The target is an ArsR family transcriptional regulator from Methylococcaceae.

Target sequence: MTKQIDLAAEIRRLHLLKTLQVASGYRASADLLKMALQNMGDAAPTSVIKADLAWLEQLGLVSTTEHSGMTIALLRNEGVDVASGTSVVPGIARAQPE

Starting nanobody, numbered sequentially along the chain: EVQLVESGGGTVQPGGSLRLSCEVSGTTSDIFSYGWDRQAPGKQRELVATITTEGEIFYADSVKGRFAISRDKDKNTVYLEMNNLKPEDTAVYYCDVATESALLFGEENSWGQGTQVTVSS

Modelled complex:
């Protein structure tokens, strides 16, 4: 029960990092991230995505800023390591190294 | 459409300095940020530094205090001053931009060809 809920959040967080990894300038708006997750079959409300971004920012994996009413996430190199599977962080699903 | 041309790479000894330049042309009015990435052989591309049009700057921890990013608004050029270079800085350095439309819709931007930086004794 709790493990399944934790796993869903952990997978969603990994998907956010991987989406940012392929984004131009390592940046995407929260709206783009929401659309990307929906296309991956991992749809989540904007509030959940913003909460995940804030959580990732506390760990130093992303940085966020506000611009023209958009929340914009920047993937930091520490987040690239997690997205690629080079690092493992509790609360984020482990990516297989590529 | 945006075109990016990097220059200024080369070979230097450890402790040396280089200044990279990236000329940005084409449709530039929509640009939100400029940045430098690098990729060493066998490694993933990594962010080095970025600057927004509002002046917000970010550096990777590995280069903080040694590298400085700046822009010349009049020439649409972004620079990377690299000081106290180390062998681990050896990589191809790429300029990138993020436009506001790419932030919203995921449109691809062009990458430059890159400029080689080699730090060797």
């Amino acid at each position: 029960m709790t493990k399944q809920i934790d796993l869903a959040a952990e997978i969603r967080r990994l998907h956010l990092l991987k989406t940012l990894q392929v984004a131009s300038g390592y940046r995407a708006s929260a709206d783009l991230l929401k659309m990307a997750l929906q296309n991956m079959g991992d749809a989540a409300p904007t509030s959940v995505i913003k909460a995940d971004l804030a959580w990732l920012e506390q760990l130093g994996l992303v940085s966020t800023t506000e611009h023209s009413g958009m929340t914009i996430a920047l993937l930091r190199n520490e987040g690239v390591d997690v997205a690629s599977g080079t690092s493992v962080v509790p609360g984020i699903a482990r990516a297989q190294p590529e | 459409e945006v075109q990016l041309v990097e220059s200024g790479g080369g070979t230097v000894q450890p402790g040396g300095s280089l200044r990279l330049s990236c000329e940005v042309s084409g449709t530039t009015s929509d640009i939100f940020s400029y940045g430098w990435d690098r990729q060493a052989p066998g490694k993933q591309r990594e962010l080095v530094a970025t600057i927004t049009t509002e002046g917000e700057i970010f550096y990777a921890d590995s280069v903080k205090g040694r590298f400085a990013i700046s822009r010349d608004k009049d020439k649409n050029t972004v620079y990377l001053e690299m000081n106290n270079l180390k062998p681990e800085d050896t990589a191809v350095y790429y300029c990138d931009v993020a436009t506001e439309s790419a932030l919203l819709f995921g449109e691809e931007n062009s990458w430059g060809q890159g400029t080689q930086v080699t730090v060797s004794s």

Everything said here about structures and binding comes from computational prediction, with nothing measured.

The first round makes S33E + L103K. In the nanobody's CDR1, Ser33 hydrogen-bonds to target Arg27, while Leu103 in CDR3 packs against target Arg27 and Ile72 and pairs its backbone with Ser29. Predicted affinity decreases sharply, and no reliable complex emerges. Lysine may put an unwelcome charge beside Arg27, or glutamate may be too long for its site. The starting design remains the current lead.

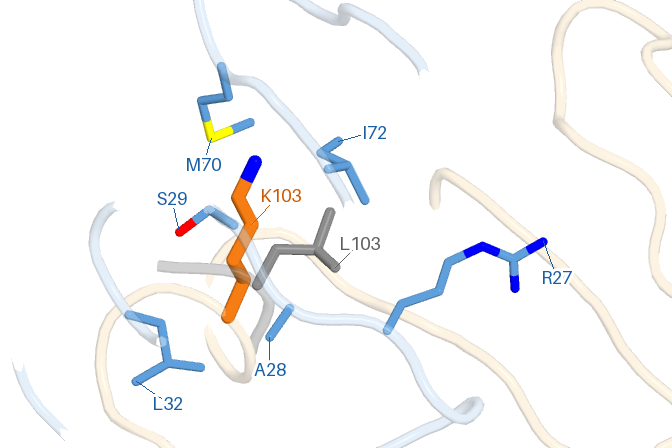
L103K overlaid on the earlier pose near Arg27, Ser29 and Ile72, with the old side chain gray, the new one orange and target residues blue. Here and below, any dashes link polar atoms that lie close in one sampled model; the discussion ignores those that don't recur across predictions.

Round two is E54D + N109P. Glu54 in CDR2 hydrogen-bonds to target His67, and Asn109 in CDR3 rests against target Ser24. Computed binding goes up, and this becomes the current lead. Asp54 only grazes His67 and Pro109 still rests on Ser24, so the contacts offer no clear explanation. Proline may stiffen CDR3 usefully, though either substitution could be responsible.

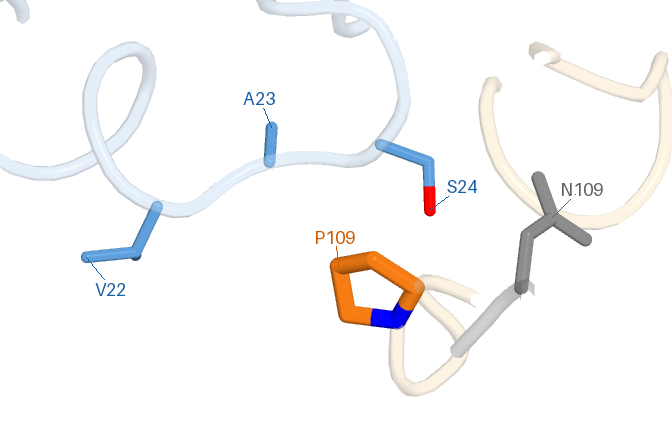
N109P beside target Val22, Ala23 and Ser24.

P109I then replaces that proline on target Ser24. Predicted affinity decreases, so proline stays. Ile109 keeps the packing and adds a backbone hydrogen bond to Ser24, but contacts shift elsewhere. The binder gains interactions with Thr65, His67 and Arg76, while its Phe32 and Thr50 let go of Arg27 and its Leu47 loses a backbone bond to Asn77. A looser loop may be letting the nanobody settle less favorably.

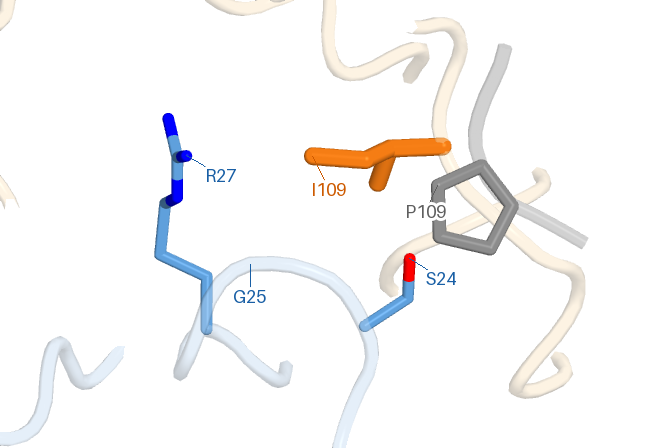
P109I near target Ser24, Gly25 and Arg27, with the old binder overlaid on the new pose.

Next comes E56D + F58R in CDR2, where Glu56 lightly touches target Thr65 and Phe58 lies against target Leu74. Computed binding goes down, and the pair is dropped. Asp56 has no lasting contact, Arg58 exchanges the Leu74 packing for a hydrogen bond to Ser63, and binder Arg45 loses a backbone bond to Tyr26. The polar contact may be poor compensation for uncovering a hydrophobic side chain, although the shorter acid could also contribute.

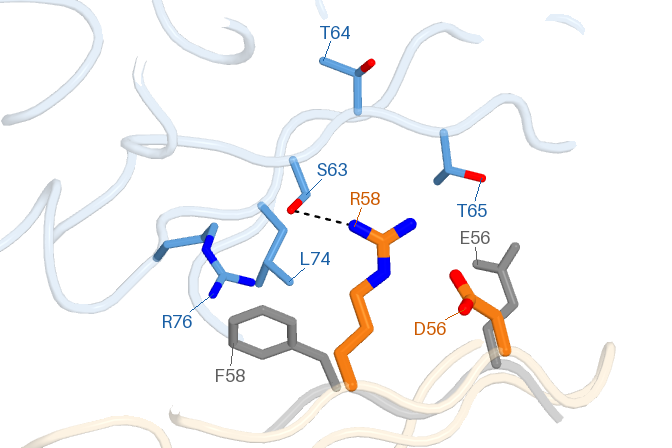
F58R and E56D facing target Ser63, Thr65, Leu74 and Arg76.

In round five, T53V alters a CDR2 residue with no consistent target contact. Predicted affinity increases, and Val53 joins the current lead. The valine only brushes target His67, but neighboring Asp54 now hydrogen-bonds to that histidine. Swapping a hydroxyl for a methyl group probably helps indirectly, by positioning the loop.

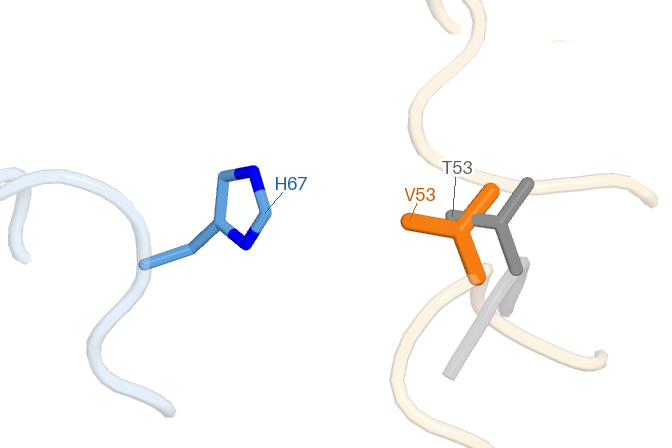
T53V next to target His67.

L103I isomerizes the CDR3 leucine that packs on target Arg27, Ala28 and Ile72 and hydrogen-bonds to Ser29. Down goes computed binding, and leucine is retained. Ile103 preserves all those contacts and also packs on Ser29, and binder Asp61 gains a salt bridge to Arg76, so the contacts do not account for the loss. Branching next to the backbone may suit this closely paired segment less well.

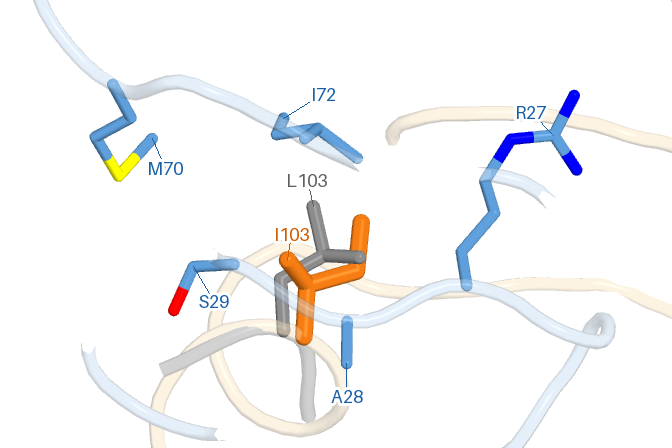
L103I among target Arg27, Ala28, Ser29 and Ile72.

Round seven combines F58L + A98V + L104M. Phe58 lies on target Ser63 and Leu74, while in CDR3 Ala98 touches target Ser24 and Leu104 meets target Met70. The result is an increase in predicted affinity, and all three are carried forward. Leu58 keeps Leu74, Met104 keeps Met70, and Val98 now packs against Gly25 and Arg27. Better filling of the space by Arg27 is a plausible reason, but valine's share is not isolated.

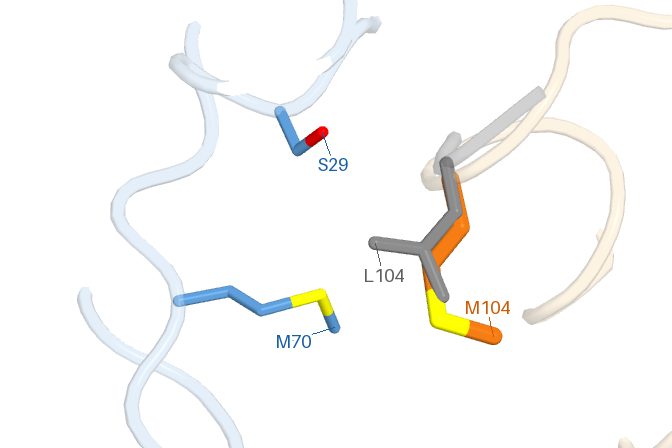
L104M near target Ser29 and Met70.

L58E + M104L revisits two of those positions, which contact target Leu74 and Met70 respectively. Computed binding is essentially unchanged, and the current lead stands. Glu58 hydrogen-bonds to Ser63 while still packing on Leu74, and Leu104 again meets Met70. Unless opposing effects cancel, both sites have some latitude, and position 58 can be polar while covering Leu74.

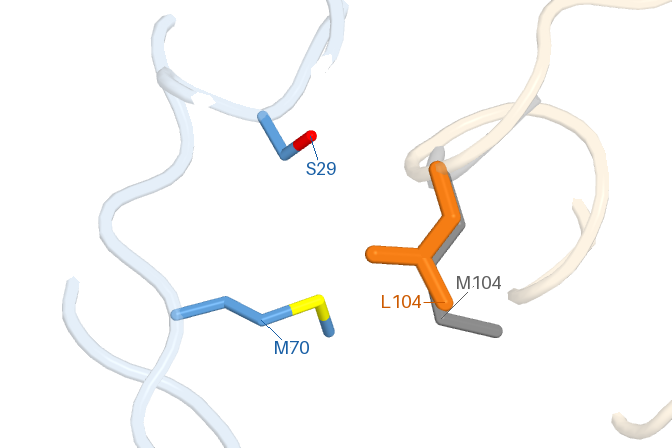
M104L near target Ser29 and Met70.

E56Y puts an aromatic ring in place of the glutamate that, in the current lead, hydrogen-bonds to target Thr65. Predicted affinity decreases steeply, and the variant is set aside with no dependable pose. Since this is a lone substitution, the position clearly matters to the prediction. Tyrosine may be too bulky here, or unable to reproduce the carboxylate's bond.

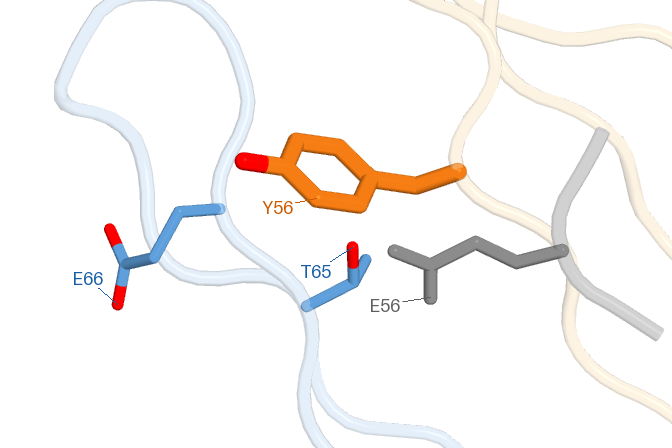
E56Y beside target Thr65 and Glu66.

Round ten, D54E + V98I, enlarges the aspartate bonded to target His67 and the valine packed on target Gly25 and Arg27. Computed binding goes down a long way, and neither is kept. Glu54 scarcely reaches His67, although binder Glu100 gains packing there. Ile98 contacts Ser24 and Gly25 but no longer Arg27, and binder Ser33 loses both its hydrogen bond and its packing with that arginine. Disruption around Arg27 seems the likeliest cost, perhaps from isoleucine's extra bulk.

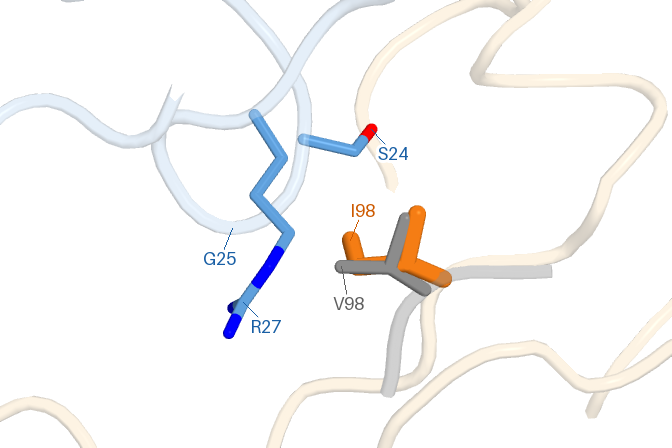
V98I near target Ser24, Gly25 and Arg27.

F32W + E100D + L103F follows. Phe32 in CDR1 packs against target Arg27, His67 and Ile72, Glu100 in CDR3 hydrogen-bonds to His67, and Leu103 sits on Arg27, Ala28 and Ile72 while bonding to Ser29. A large decrease in predicted affinity rules the variant out, and its placement is uncertain. The larger rings may crowd each other over Arg27 and Ile72, and aspartate may fall short of His67.

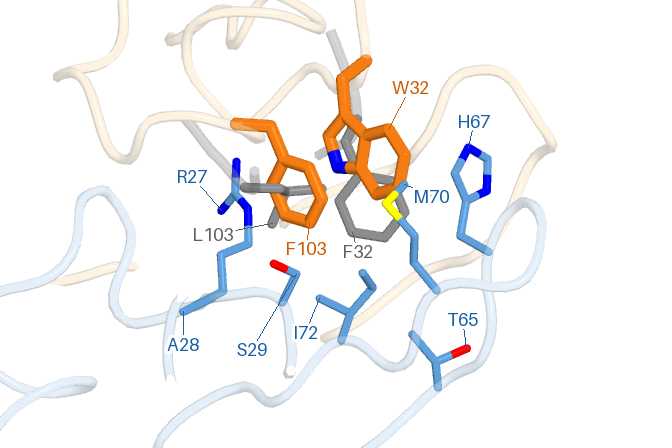
L103F and F32W around target Arg27, Ser29, His67 and Ile72.

Round twelve tries S33T + D54P + L58H, at residues that engage target Arg27, His67 and Leu74 respectively. Computed binding goes down heavily, with no trustworthy complex, and the current lead is kept. Proline cannot make aspartate's side-chain hydrogen bond, histidine is more polar than leucine, and threonine adds bulk by Arg27. This round cannot tell those effects apart.

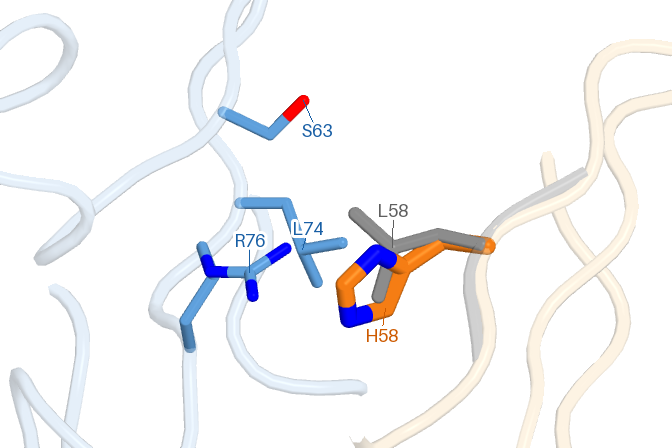
L58H overlaid on the earlier pose, near target Ser63, Leu74 and Arg76.

E56G + E100Q removes the carboxylates that hydrogen-bond to target Thr65 and His67. Predicted affinity decreases markedly, and this pair is also dropped. There is no convincing pose to inspect, but glycine gives up the side chain entirely and loosens CDR2, while glutamine keeps the length and loses the charge. Either could weaken the hold on this target strand.

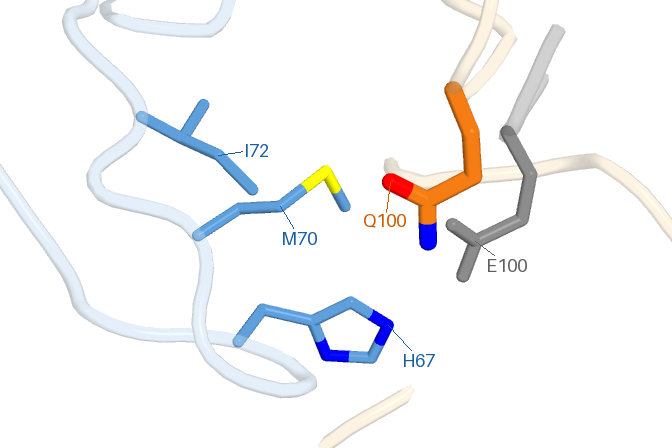
E100Q overlaid on the earlier pose, near target His67, Met70 and Ile72.

In S33Q + A102S, the serine being replaced both bonds to and packs against target Arg27, while Ala102 in CDR3 only skims target Ser24 and Leu32. Computed binding goes far down, leaving no well-defined complex and no change of lead. Given how little the alanine touches, the long glutamine beside Arg27 is the stronger suspect.

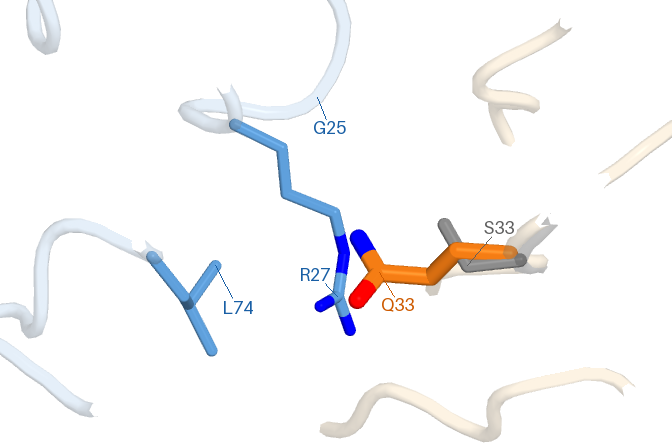
S33Q overlaid on the earlier pose, near target Gly25, Arg27 and Leu74.

Round fifteen makes S33T alone, at that same contact with target Arg27. Predicted affinity decreases greatly, so serine stays. Thr33 still packs on the arginine but loses the hydrogen bond, and binder Phe32 loses its Arg27 packing too. The added methyl group probably misorients the hydroxyl in a tight space. This substitution could by itself explain round twelve, and it suggests that size also counted against glutamate and glutamine here.

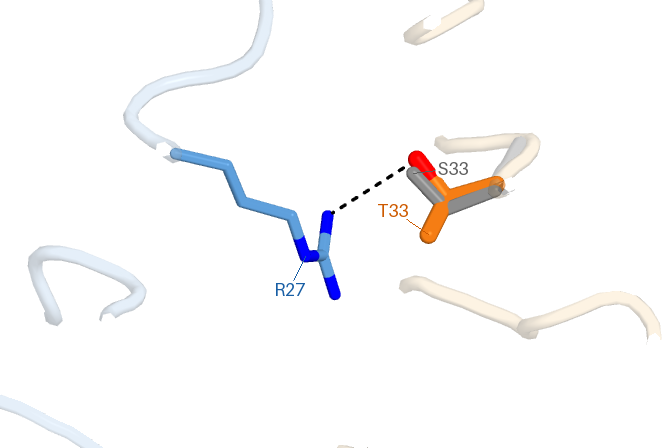
S33T against target Arg27.

D54A trims away the carboxylate that hydrogen-bonds to target His67. Computed binding goes down, and aspartate is retained. Ala54 makes no persistent target contact, and nothing else changes appreciably. That points to a real contribution from the His67 bond, though a smaller one than Ser33 appears to make.

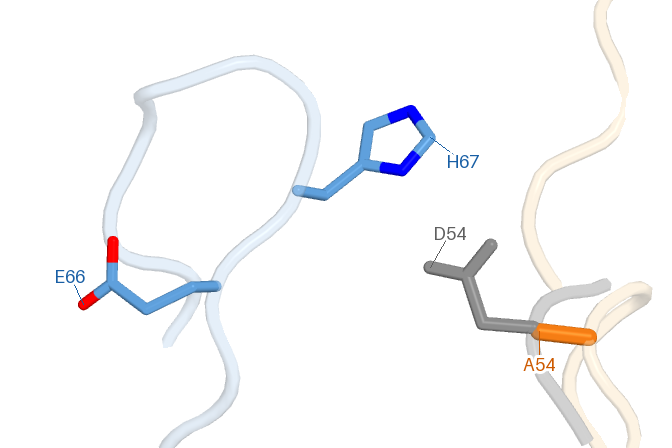
D54A near target Glu66 and His67.

F32W + E100M + L103I returns to the phenylalanine on target Arg27, His67 and Ile72, the glutamate bonded to His67, and the leucine paired with Ser29. The decrease in predicted affinity is large, and the current lead holds. Trp32 keeps the old packing, reaches Thr65 and hydrogen-bonds to His67, whereas Met100 merely packs on the histidine. Ile103 keeps the Ser29 bonds but leaves Ala28, and packing on Arg27 is gained by binder Thr50 and lost by Ser33. L103I alone cost less, so the bulkier ring or the missing carboxylate probably adds to the penalty.

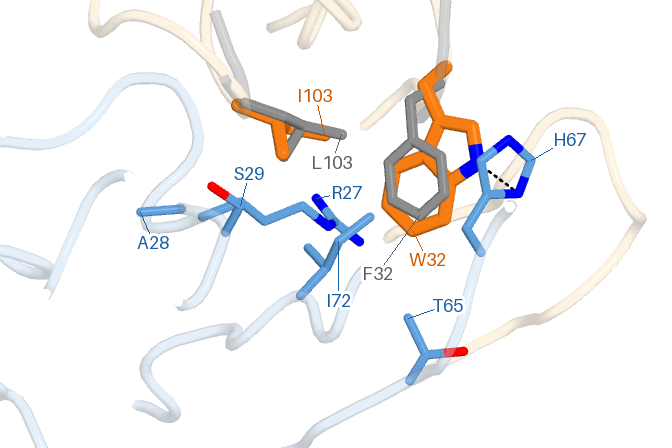
L103I and F32W among target Arg27, Ser29, Thr65, His67 and Ile72.

Round eighteen is V98Q + E107Q in CDR3. Val98 packs on target Gly25 and Arg27, and Glu107 makes a backbone hydrogen bond to target Ser24. Computed binding goes down substantially, and both are discarded. Gln98 bonds to the Ser24 backbone and still touches Arg27, but Gln107 barely meets Ser24, and binder Ser33 again loses its Arg27 packing. As with isoleucine, a larger residue at 98 may disturb that site, though neither was tested alone.

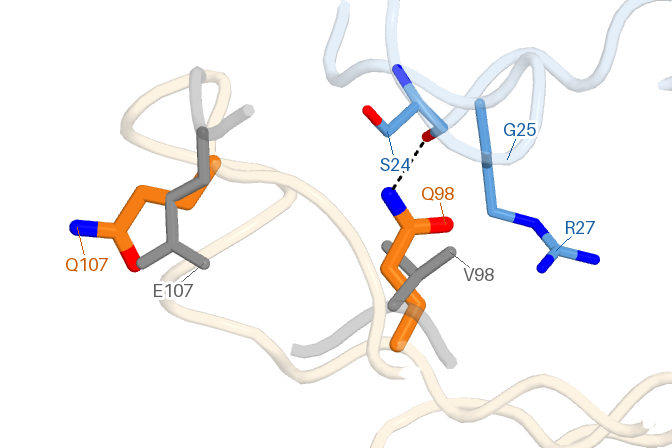
V98Q and E107Q near target Ser24, Gly25 and Arg27.

The best design overall is the lead from round seven, carrying T53V + E54D + F58L + A98V + L104M + N109P. Its interface is confidently modelled, and its predicted affinity is far higher than at the start.

Final sequence: EVQLVESGGGTVQPGGSLRLSCEVSGTTSDIFSYGWDRQAPGKQRELVATITVDGEILYADSVKGRFAISRDKDKNTVYLEMNNLKPEDTAVYYCDVVTESALMFGEEPSWGQGTQVTVSS

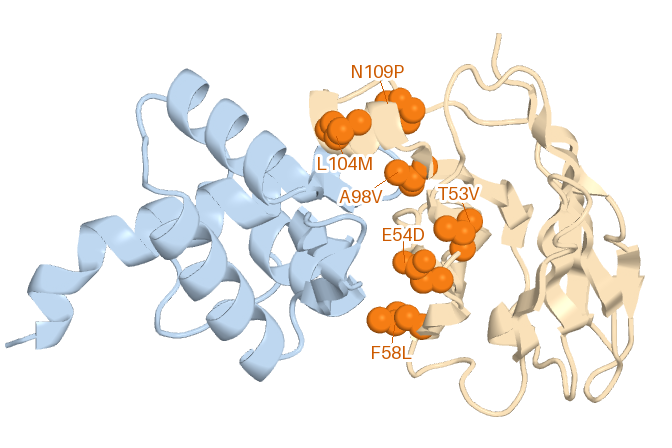
The final complex, with the target pale blue, the binder pale orange and the side chains that differ from the start as orange spheres.

For this target, the predictions favor a close fit around Arg27. On the binder, that means a small hydroxyl at Ser33, a hydrogen bond from Thr50, and packing from Phe32, a compact Val98 and Leu103, whose backbone also pairs with target Ser29. They favor acids facing target His67 and Thr65, namely Asp54, Glu100 and Glu56, with Val53 alongside and Pro109 against target Ser24. There seems to be more freedom at 58, where leucine or glutamate covers target Leu74, and at 104, where methionine or leucine meets target Met70. In the framework, Leu47 contacts target Leu74 and Asn77, and Asp61 forms a salt bridge with Arg76 despite lying near Glu78, but neither is varied here.

The predictions disfavor enlarging Ser33, putting isoleucine at 103 or 109, tyrosine at 56, or alanine at 54. Less certainly, because they come only in combinations, they also argue against extra bulk at 32 or 98 and against replacing Glu100. New contacts elsewhere do not rescue computed binding in any round that loosens the hold on Arg27.